The target is a TerD domain-containing protein: MAISLKKGNSFNLTKKEPSLKKIMIGLGWEVKAGNALDLDASVFMINEKGKLPADEYFVFYNNLQSPDGAIKHTGDNRTGLGDEDDEMILANLESVNPAVSEILVIVSIHDAESRKHNFGMLSDAYIRIYDVETKREILRYDLDADYPTSTDVEFGRLKRENGEWIFTATGIGGNKGLQGYVDMYA

The starting design is a 67-residue minibinder: MDRLERRMSSLFRFFFRHGVYDPRTGRIIPVEELLGGTDDEEEKLRAFKARMYALLEEHRARRRARR

Co-folded model of the target and the binder:
């Protein structure tokens, strides 16, 4: 039932799921044997100028909920959905502040440069989206093994166009670190 | 406080402006409670960094244990 996306593909959630309100964004990966990577999931809610409307629209381990209440970093909450995911992010699409045009989902490795860690040390990395109300998985994007030197990857983004939410499987690797993304969007 | 803030990286500034999550209580500790009792700006920043990193490491350790 779930749509399997390839890198660069998009899916119009609003058109394909007209009653959709709340989604769960599940992120997962496997650390290859002999490695101990410390990964963080972060969300950047940016406006049409590519900037956070305020600092608190950067949702991460020190700021677990956006000011509009739309985004919650919910790795602790066990609801029967996403129990196998490494990180879980709840998104109430109806509640997203009108100033926000894009929602970026980024995974970064803590202290990657000093510890010489990168995404090449992971396998089976993915992002998937569930409808919270129906408990149905809507889409999945499995990242390939194309990140041998990246310390961070944008797994995907949601963009609001004409009142419709469109997910794109972006898979954009980088070496910015979490601070680099904050510098870009703050 | 604005002078200390301008001397910070953008990510560190987020912690300084908004406080630091305490995983033991589930609350944000405001920056005022994390600054040292000295008048020296460098010592205040150093004290804040040390306390911030300790809280962040505790948070990361708790998340790893849930895996």
């Amino acid at each position: 039932m779930a749509i399997s996306l390839k890198k660069g593909n998009s899916f119009n959630l609003t058109k394909k799921e007209p009653s959709l309100k709340k989604i769960m964004i599940g992120l997962g990966w496997e650390v290859k044997a002999g490695n101990a990577l410390d990964l963080d999931a972060s969300v950047f809610m940016i406006n049409e100028k590519g900037k956070l409307p305020a600092d608190e629209y950067f949702v991460f381990y020190n700021n677990l909920q956006s000011p509009d209440g739309a985004i919650k970093h919910t790795g602790d909450n066990r609801t029967g959905l996403g129990d196998e995911d490494d990180e879980m992010i709840l998104a109430n699409l109806e509640s997203v502040n009108p100033a926000v045009s894009e929602i970026l989902v980024i995974v970064s490795i803590h202290d990657a440069e000093s510890r010489k860690h990168n995404f090449g040390m992971l396998s089976d990395a993915y992002i998937r989206i569930y409808d919270v109300e129906t408990k149905r998985e809507i889409l999945r994007y499995d990242l390939d093994a194309d990140y041998p030197t990246s310390t961070d990857v944008e797994f995907g983004r949601l963009k609001r166009e004409n009142g419709e939410w469109i997910f794109t499987a972006t898979g954009i690797g980088g070496n910015k670190g979490l601070q680099g993304y904050v510098d870009m969007y703050a | 406080m604005d002078r200390l803030e301008r001397r910070m990286s953008s990510l560190f500034r987020f912690f300084f402006r908004h406080g630091v999550y305490d995983p033991r209580t589930g609350r944000i500790i405001p920056v005022e409670e994390l600054l040292g009792g000295t008048d020296d700006e460098e010592e205040k920043l150093r004290a804040f960094k040390a306390r911030m990193y300790a809280l962040l490491e505790e948070h990361r350790a708790r998340r790893r244990a849930r895996r």

Every structure and binding outcome here is computed from models of the two proteins together, and none is measured.

Do the binder replacements F14→W, H59→Y and R60→Y reduce binding to the target? No, they greatly increase predicted binding. W14 keeps the phenylalanine's contacts with target D55 and F58, exchanges V182 and A186 for F60, N62 and N63, and hydrogen-bonds to the D55 backbone. In binder helix 4, Y59 rests against target Y61 as histidine did. Y60 gives up salt bridges to target D38 and D40 but lies against both and hydrogen-bonds to D40. No single replacement can take the credit, and all three enter the parent sequence, the best design so far, on which each round builds.

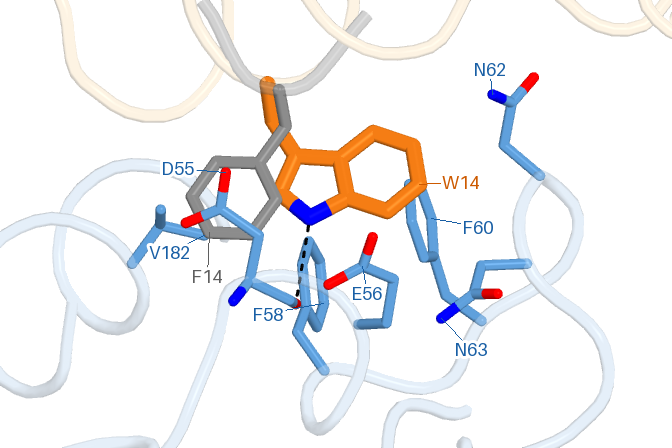
F14→W is shown with the old side chain gray, the new one orange, and target residues including D55, F58 and F60 blue. Here and below, any dashes link polar atoms that lie close in one sampled model; the text counts only contacts that most of the models share.

Would S9→N and W14→F make the binder better? Probably not; predicted binding looks unchanged. In a binder loop, N9 hydrogen-bonds to target Q179 just as serine did. F14 loses the bond to the target's D55 backbone but still meets F58 and F60, suggesting that an aromatic ring matters more here than that bond. The parent sequence stays.

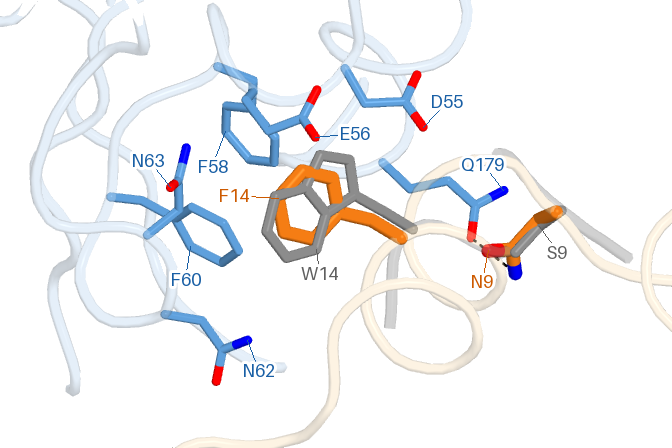
W14→F and S9→N are shown with target residues including D55, F58, F60 and Q179.

Does the variant with L11→Q and R17→N still hold onto the target as well as before? No, it is predicted to hold on far less well. In binder helix 2, L11 nestles against target F58, L178 and Q179, whereas polar glutamine only grazes Q179. N17 loses arginine's salt bridge to target D55. Either loss could explain the drop, and neither replacement is kept.

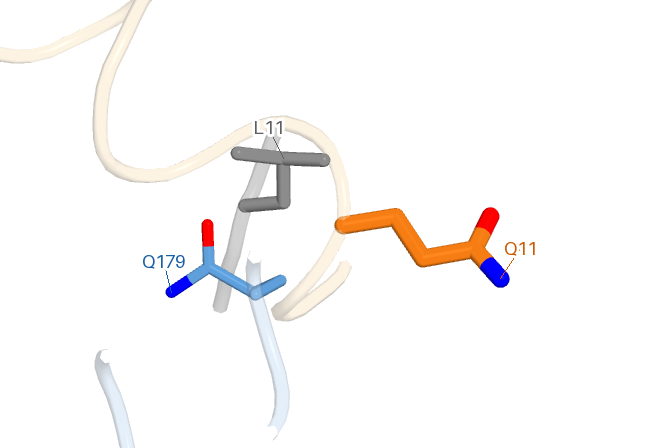
L11→Q is shown beside target Q179, with the old binder laid onto the new pose.

Do S9→D and F12→P reduce the binder's affinity for the target? No, predicted affinity seems to increase. D9 still touches target Q179 but loses its hydrogen bond, while P12 brushes Q179 where phenylalanine had no stable contact. Binder L11 gains a backbone hydrogen bond to the same residue. Aspartate and proline often suit the start of a helix, so they may settle this end of helix 2. Both join the parent sequence.

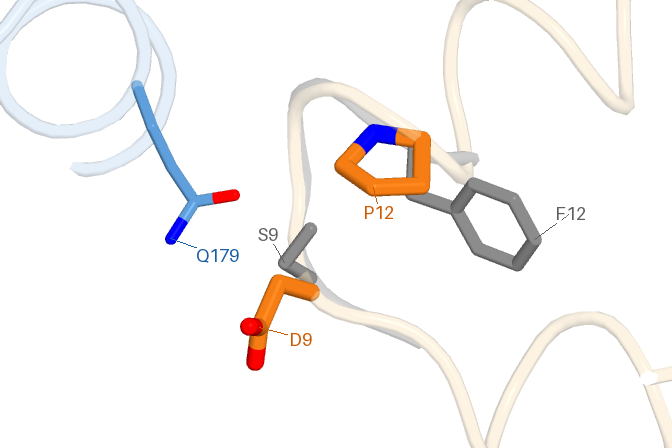
S9→D and F12→P are shown beside target Q179.

Should the combination of W14→N, G19→N and E57→S be avoided? Yes, predicted binding drops sharply. In the parent sequence, W14 lies against target F58 and F60, loop residue G19 makes a backbone hydrogen bond to target N62, and E57 forms a salt bridge with target R115. The variant cannot be placed reliably, so its contacts are unknown. Losing the aromatic ring, glycine's flexibility or the charge could each contribute. All three replacements are discarded.

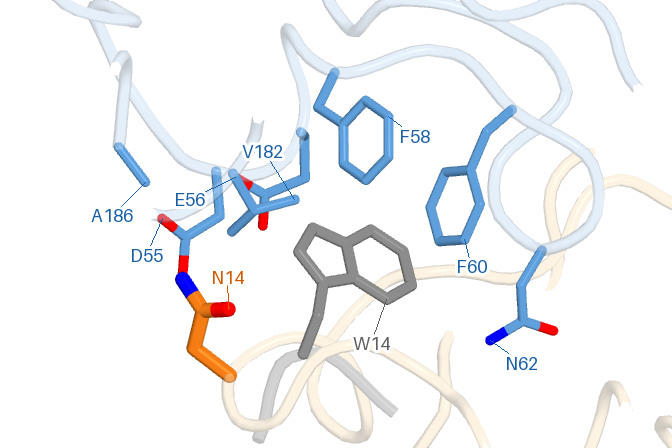
W14→N is shown with target residues including D55, F58 and F60.

Do R17→M and Y59→Q reduce binding to the target? Yes, they reduce it in the model. Uncharged methionine cannot keep the salt bridge to target D55 and finds no lasting contact. Q59 still meets target Y61, though without a ring of its own. The salt bridge is a plausible cause, but this round does not isolate it. The parent sequence is unchanged.

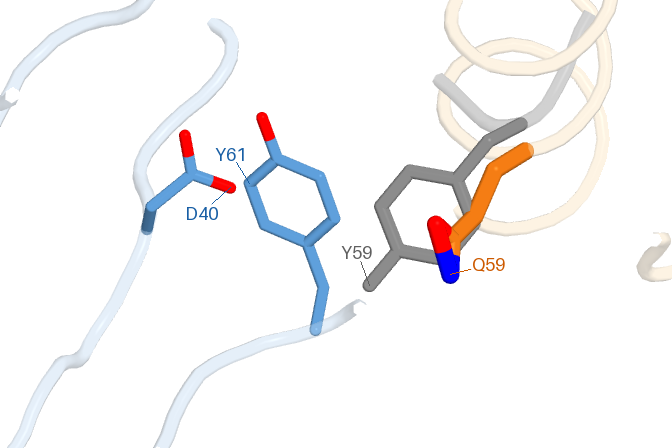
Y59→Q is shown with target D40 and Y61.

Would Y21→H and L56→Y make the binder better? Probably not; the prediction looks far worse. In the binder's first strand, H21 retains tyrosine's contact and backbone hydrogen bond with target N62. Y56 presses against target Y61 and H110, which leucine only skims. These contacts do not explain the decline, and neither replacement is carried forward.

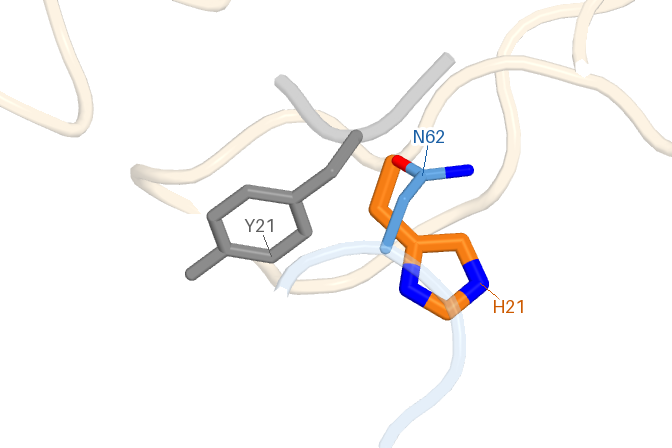
Y21→H is shown beside target N62.

Does the variant with H18→R and Y59→L hold onto the target as well as before? No, its predicted hold is much weaker. In helix 2, H18 hydrogen-bonds to target D55 and fits against D55 and E56; arginine forms salt bridges with both but loses the close fit against D55. L59 still touches target Y61. Added charge pairing may not make up for the shape of the rings removed. The parent sequence stands.

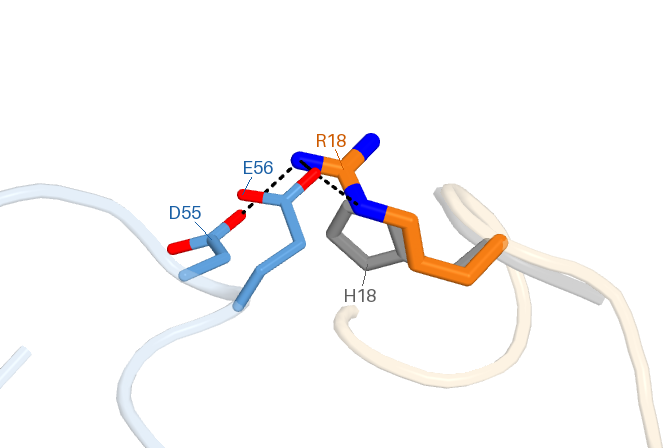
H18→R is shown with target D55 and E56.

Do D9→Q and R63→F reduce the binder's affinity for the target? Yes, computed affinity seems to decrease. Q9 gains a hydrogen bond to target Q179. In helix 4, however, R63 pairs with target D40 and E87 and hydrogen-bonds to the L39 backbone, while phenylalanine makes no persistent contact. This acidic patch probably prefers a positive side chain. Both replacements are dropped.

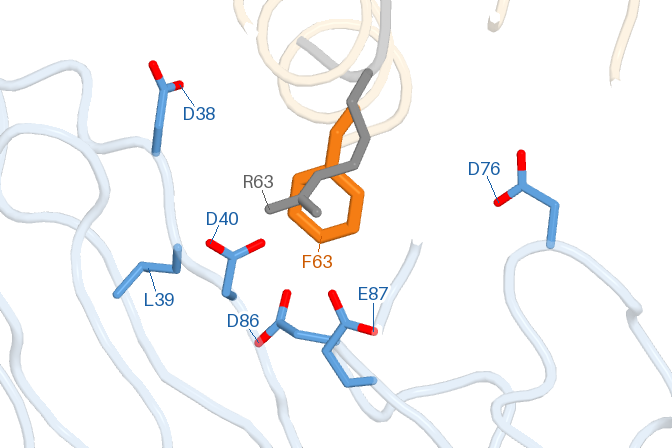
R63→F is shown with target residues including L39, D40 and E87.

Should the combination of S10→H, Y21→H and E57→H be avoided? Yes, modelled binding drops. H10 keeps serine's hydrogen bond to target D183 and reaches A186, but loses the bond to the Q179 backbone. H21 retains only its backbone bond to target N62, and H57 loses glutamate's links to target H110 and R115. Any of these losses might matter, and the parent sequence stays.

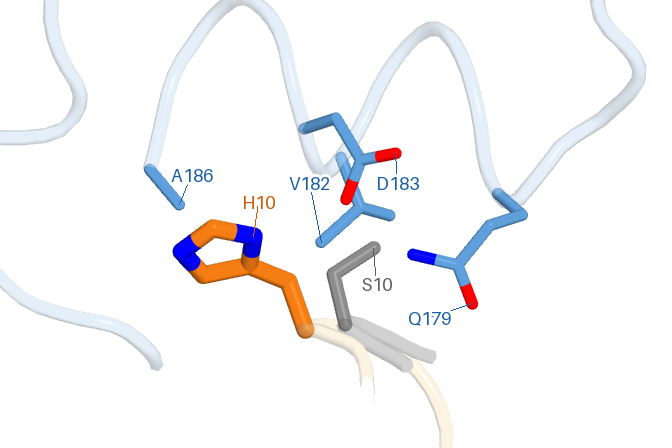
S10→H is shown with target Q179, V182, D183 and A186.

Do D9→S, Y59→R and Y60→R reduce binding to the target? Yes, they are predicted to reduce it. S9 regains its hydrogen bond to target Q179, both arginines form salt bridges with target D40, and R59 also pairs with target D76. Meanwhile, binder E57 loses its hydrogen bond to target H110. The contacts give no clear explanation, though tyrosine may fit this surface better than flexible arginine does. None of the three is kept.

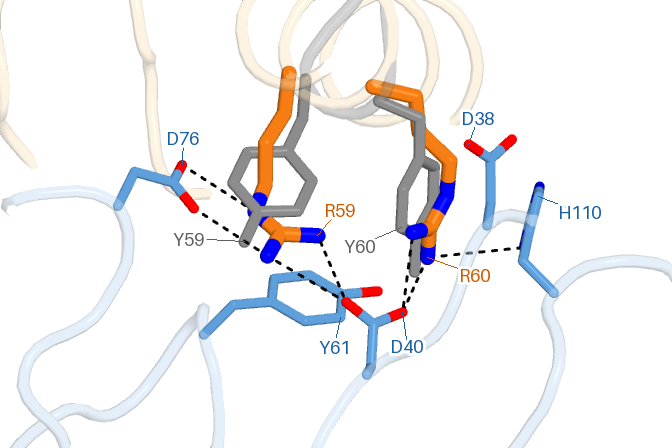
Y60→R and Y59→R are shown with target D38, D40, Y61, D76 and H110.

Would L11→K, H18→Y and I28→S make the binder better? Probably not; it looks far worse in the model. K11 leaves target F58, L178 and Q179 and hydrogen-bonds to H110. Y18 trades contact with target E56 for F60, and S28, in the second strand, loses a faint contact with target N62. The binder shifts, and its S10 and W14 lose hydrogen bonds. A charge at a hydrophobic site is a likely contributor. The parent sequence is retained.

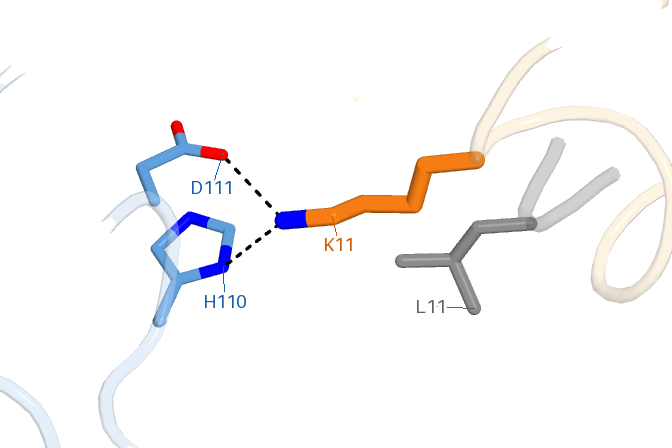
L11→K is shown with target H110 and D111, with the old binder laid onto the new pose.

Does the variant with M8→L and L56→V still hold onto the target as well as before? Yes, and it is predicted to hold even better. Neither residue at loop position 8 contacts the target consistently, and V56, like leucine, only skims target Y61 and H110. Nearby, binder Y59 gains a hydrogen bond to target D40, and binder Y60 gains contact with target Y61. The benefit may be indirect, through the seating of helix 4. Both replacements enter the parent sequence.

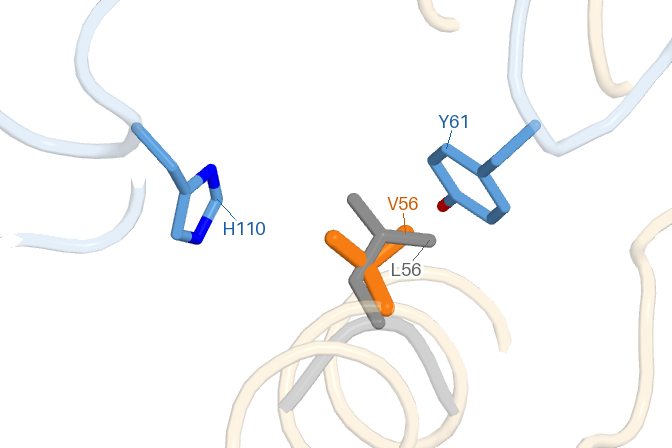
L56→V is shown with target Y61 and H110.

Do V56→I and Y59→H reduce the binder's affinity for the target? No, predicted affinity seems steady. I56 touches target Y61 and H110 as lightly as valine does. H59 stays against target Y61 but loses the bond to D40, and binder Y60 loses its contact with Y61. The contacts gained in the previous round therefore seem dispensable, leaving that improvement unexplained. The parent sequence stays.

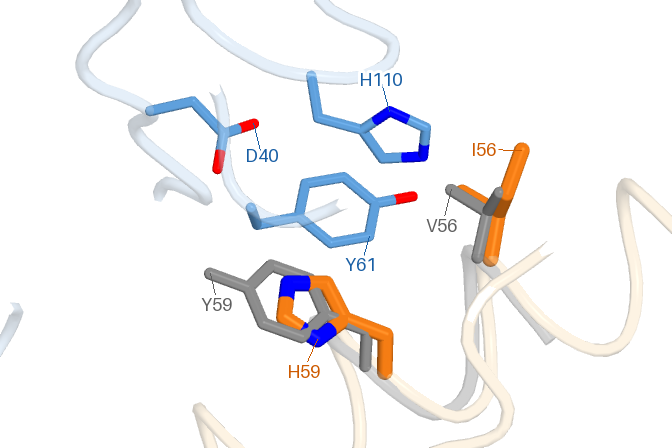
Y59→H and V56→I are shown with target D40, Y61 and H110.

Should the pairing of L11→M and P12→A be avoided? Yes, expected binding drops steeply. Methionine replaces the branched leucine that fits against target F58 and L178, while alanine replaces the rigid proline near target Q179. The model finds no trustworthy arrangement for this variant, so poorer fit and a looser helix start are only possibilities. Neither replacement is adopted.

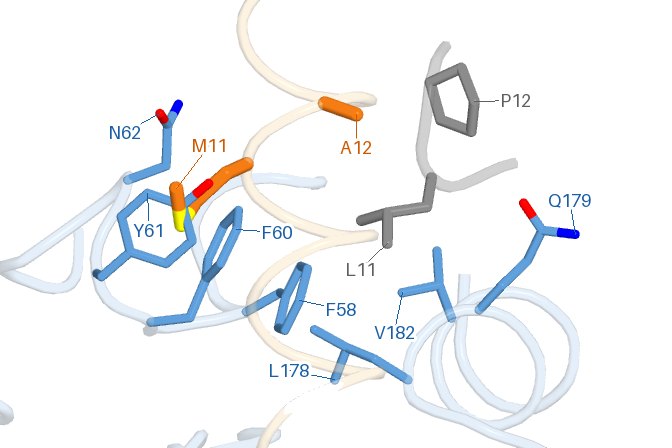
L11→M and P12→A are shown with target residues including F58, L178 and Q179, with the variant laid onto the earlier design's pose.

The best design overall carries M8→L, S9→D, F12→P, F14→W, L56→V, H59→Y and R60→Y, and is predicted to bind far better than the start: MDRLERRLDSLPRWFFRHGVYDPRTGRIIPVEELLGGTDDEEEKLRAFKARMYALVEEYYARRRARR

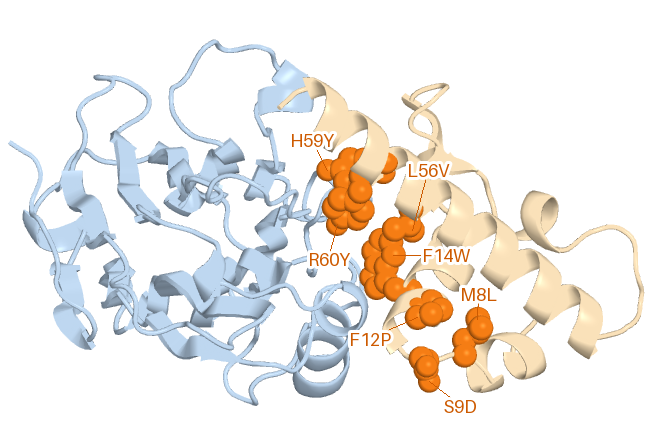
The whole final complex is shown with the target pale blue, the binder pale orange, and side chains that differ from the start as orange spheres.

The predictions favor a binder that combines hydrophobic contact with well-placed polar groups. In helix 2, they favor leucine at 11 against target F58 and L178, and tryptophan or phenylalanine at 14 against target F58 and F60. Around these, binder S10 bonds to target D183, R17 and H18 engage target D55, and D9 and P12 help as a pair. Binder G19 and Y21 add backbone bonds to target N62. In helix 4, the predictions favor valine or isoleucine at 56, tyrosine or histidine at 59 beside target Y61, and tyrosine at 60 against target D38 and D40. Glutamate at 57 complements target R115, and arginine at 63 complements target D40 and E87.

The predictions disfavor variants that replace L11, remove the ring at 14, lose the charges at 17, 57 or 63, or put histidine at 21. Variants with arginine at 18, or at 59 and 60, also fare worse despite new salt bridges. Because every round combines replacements, each preference at a single position remains an inference.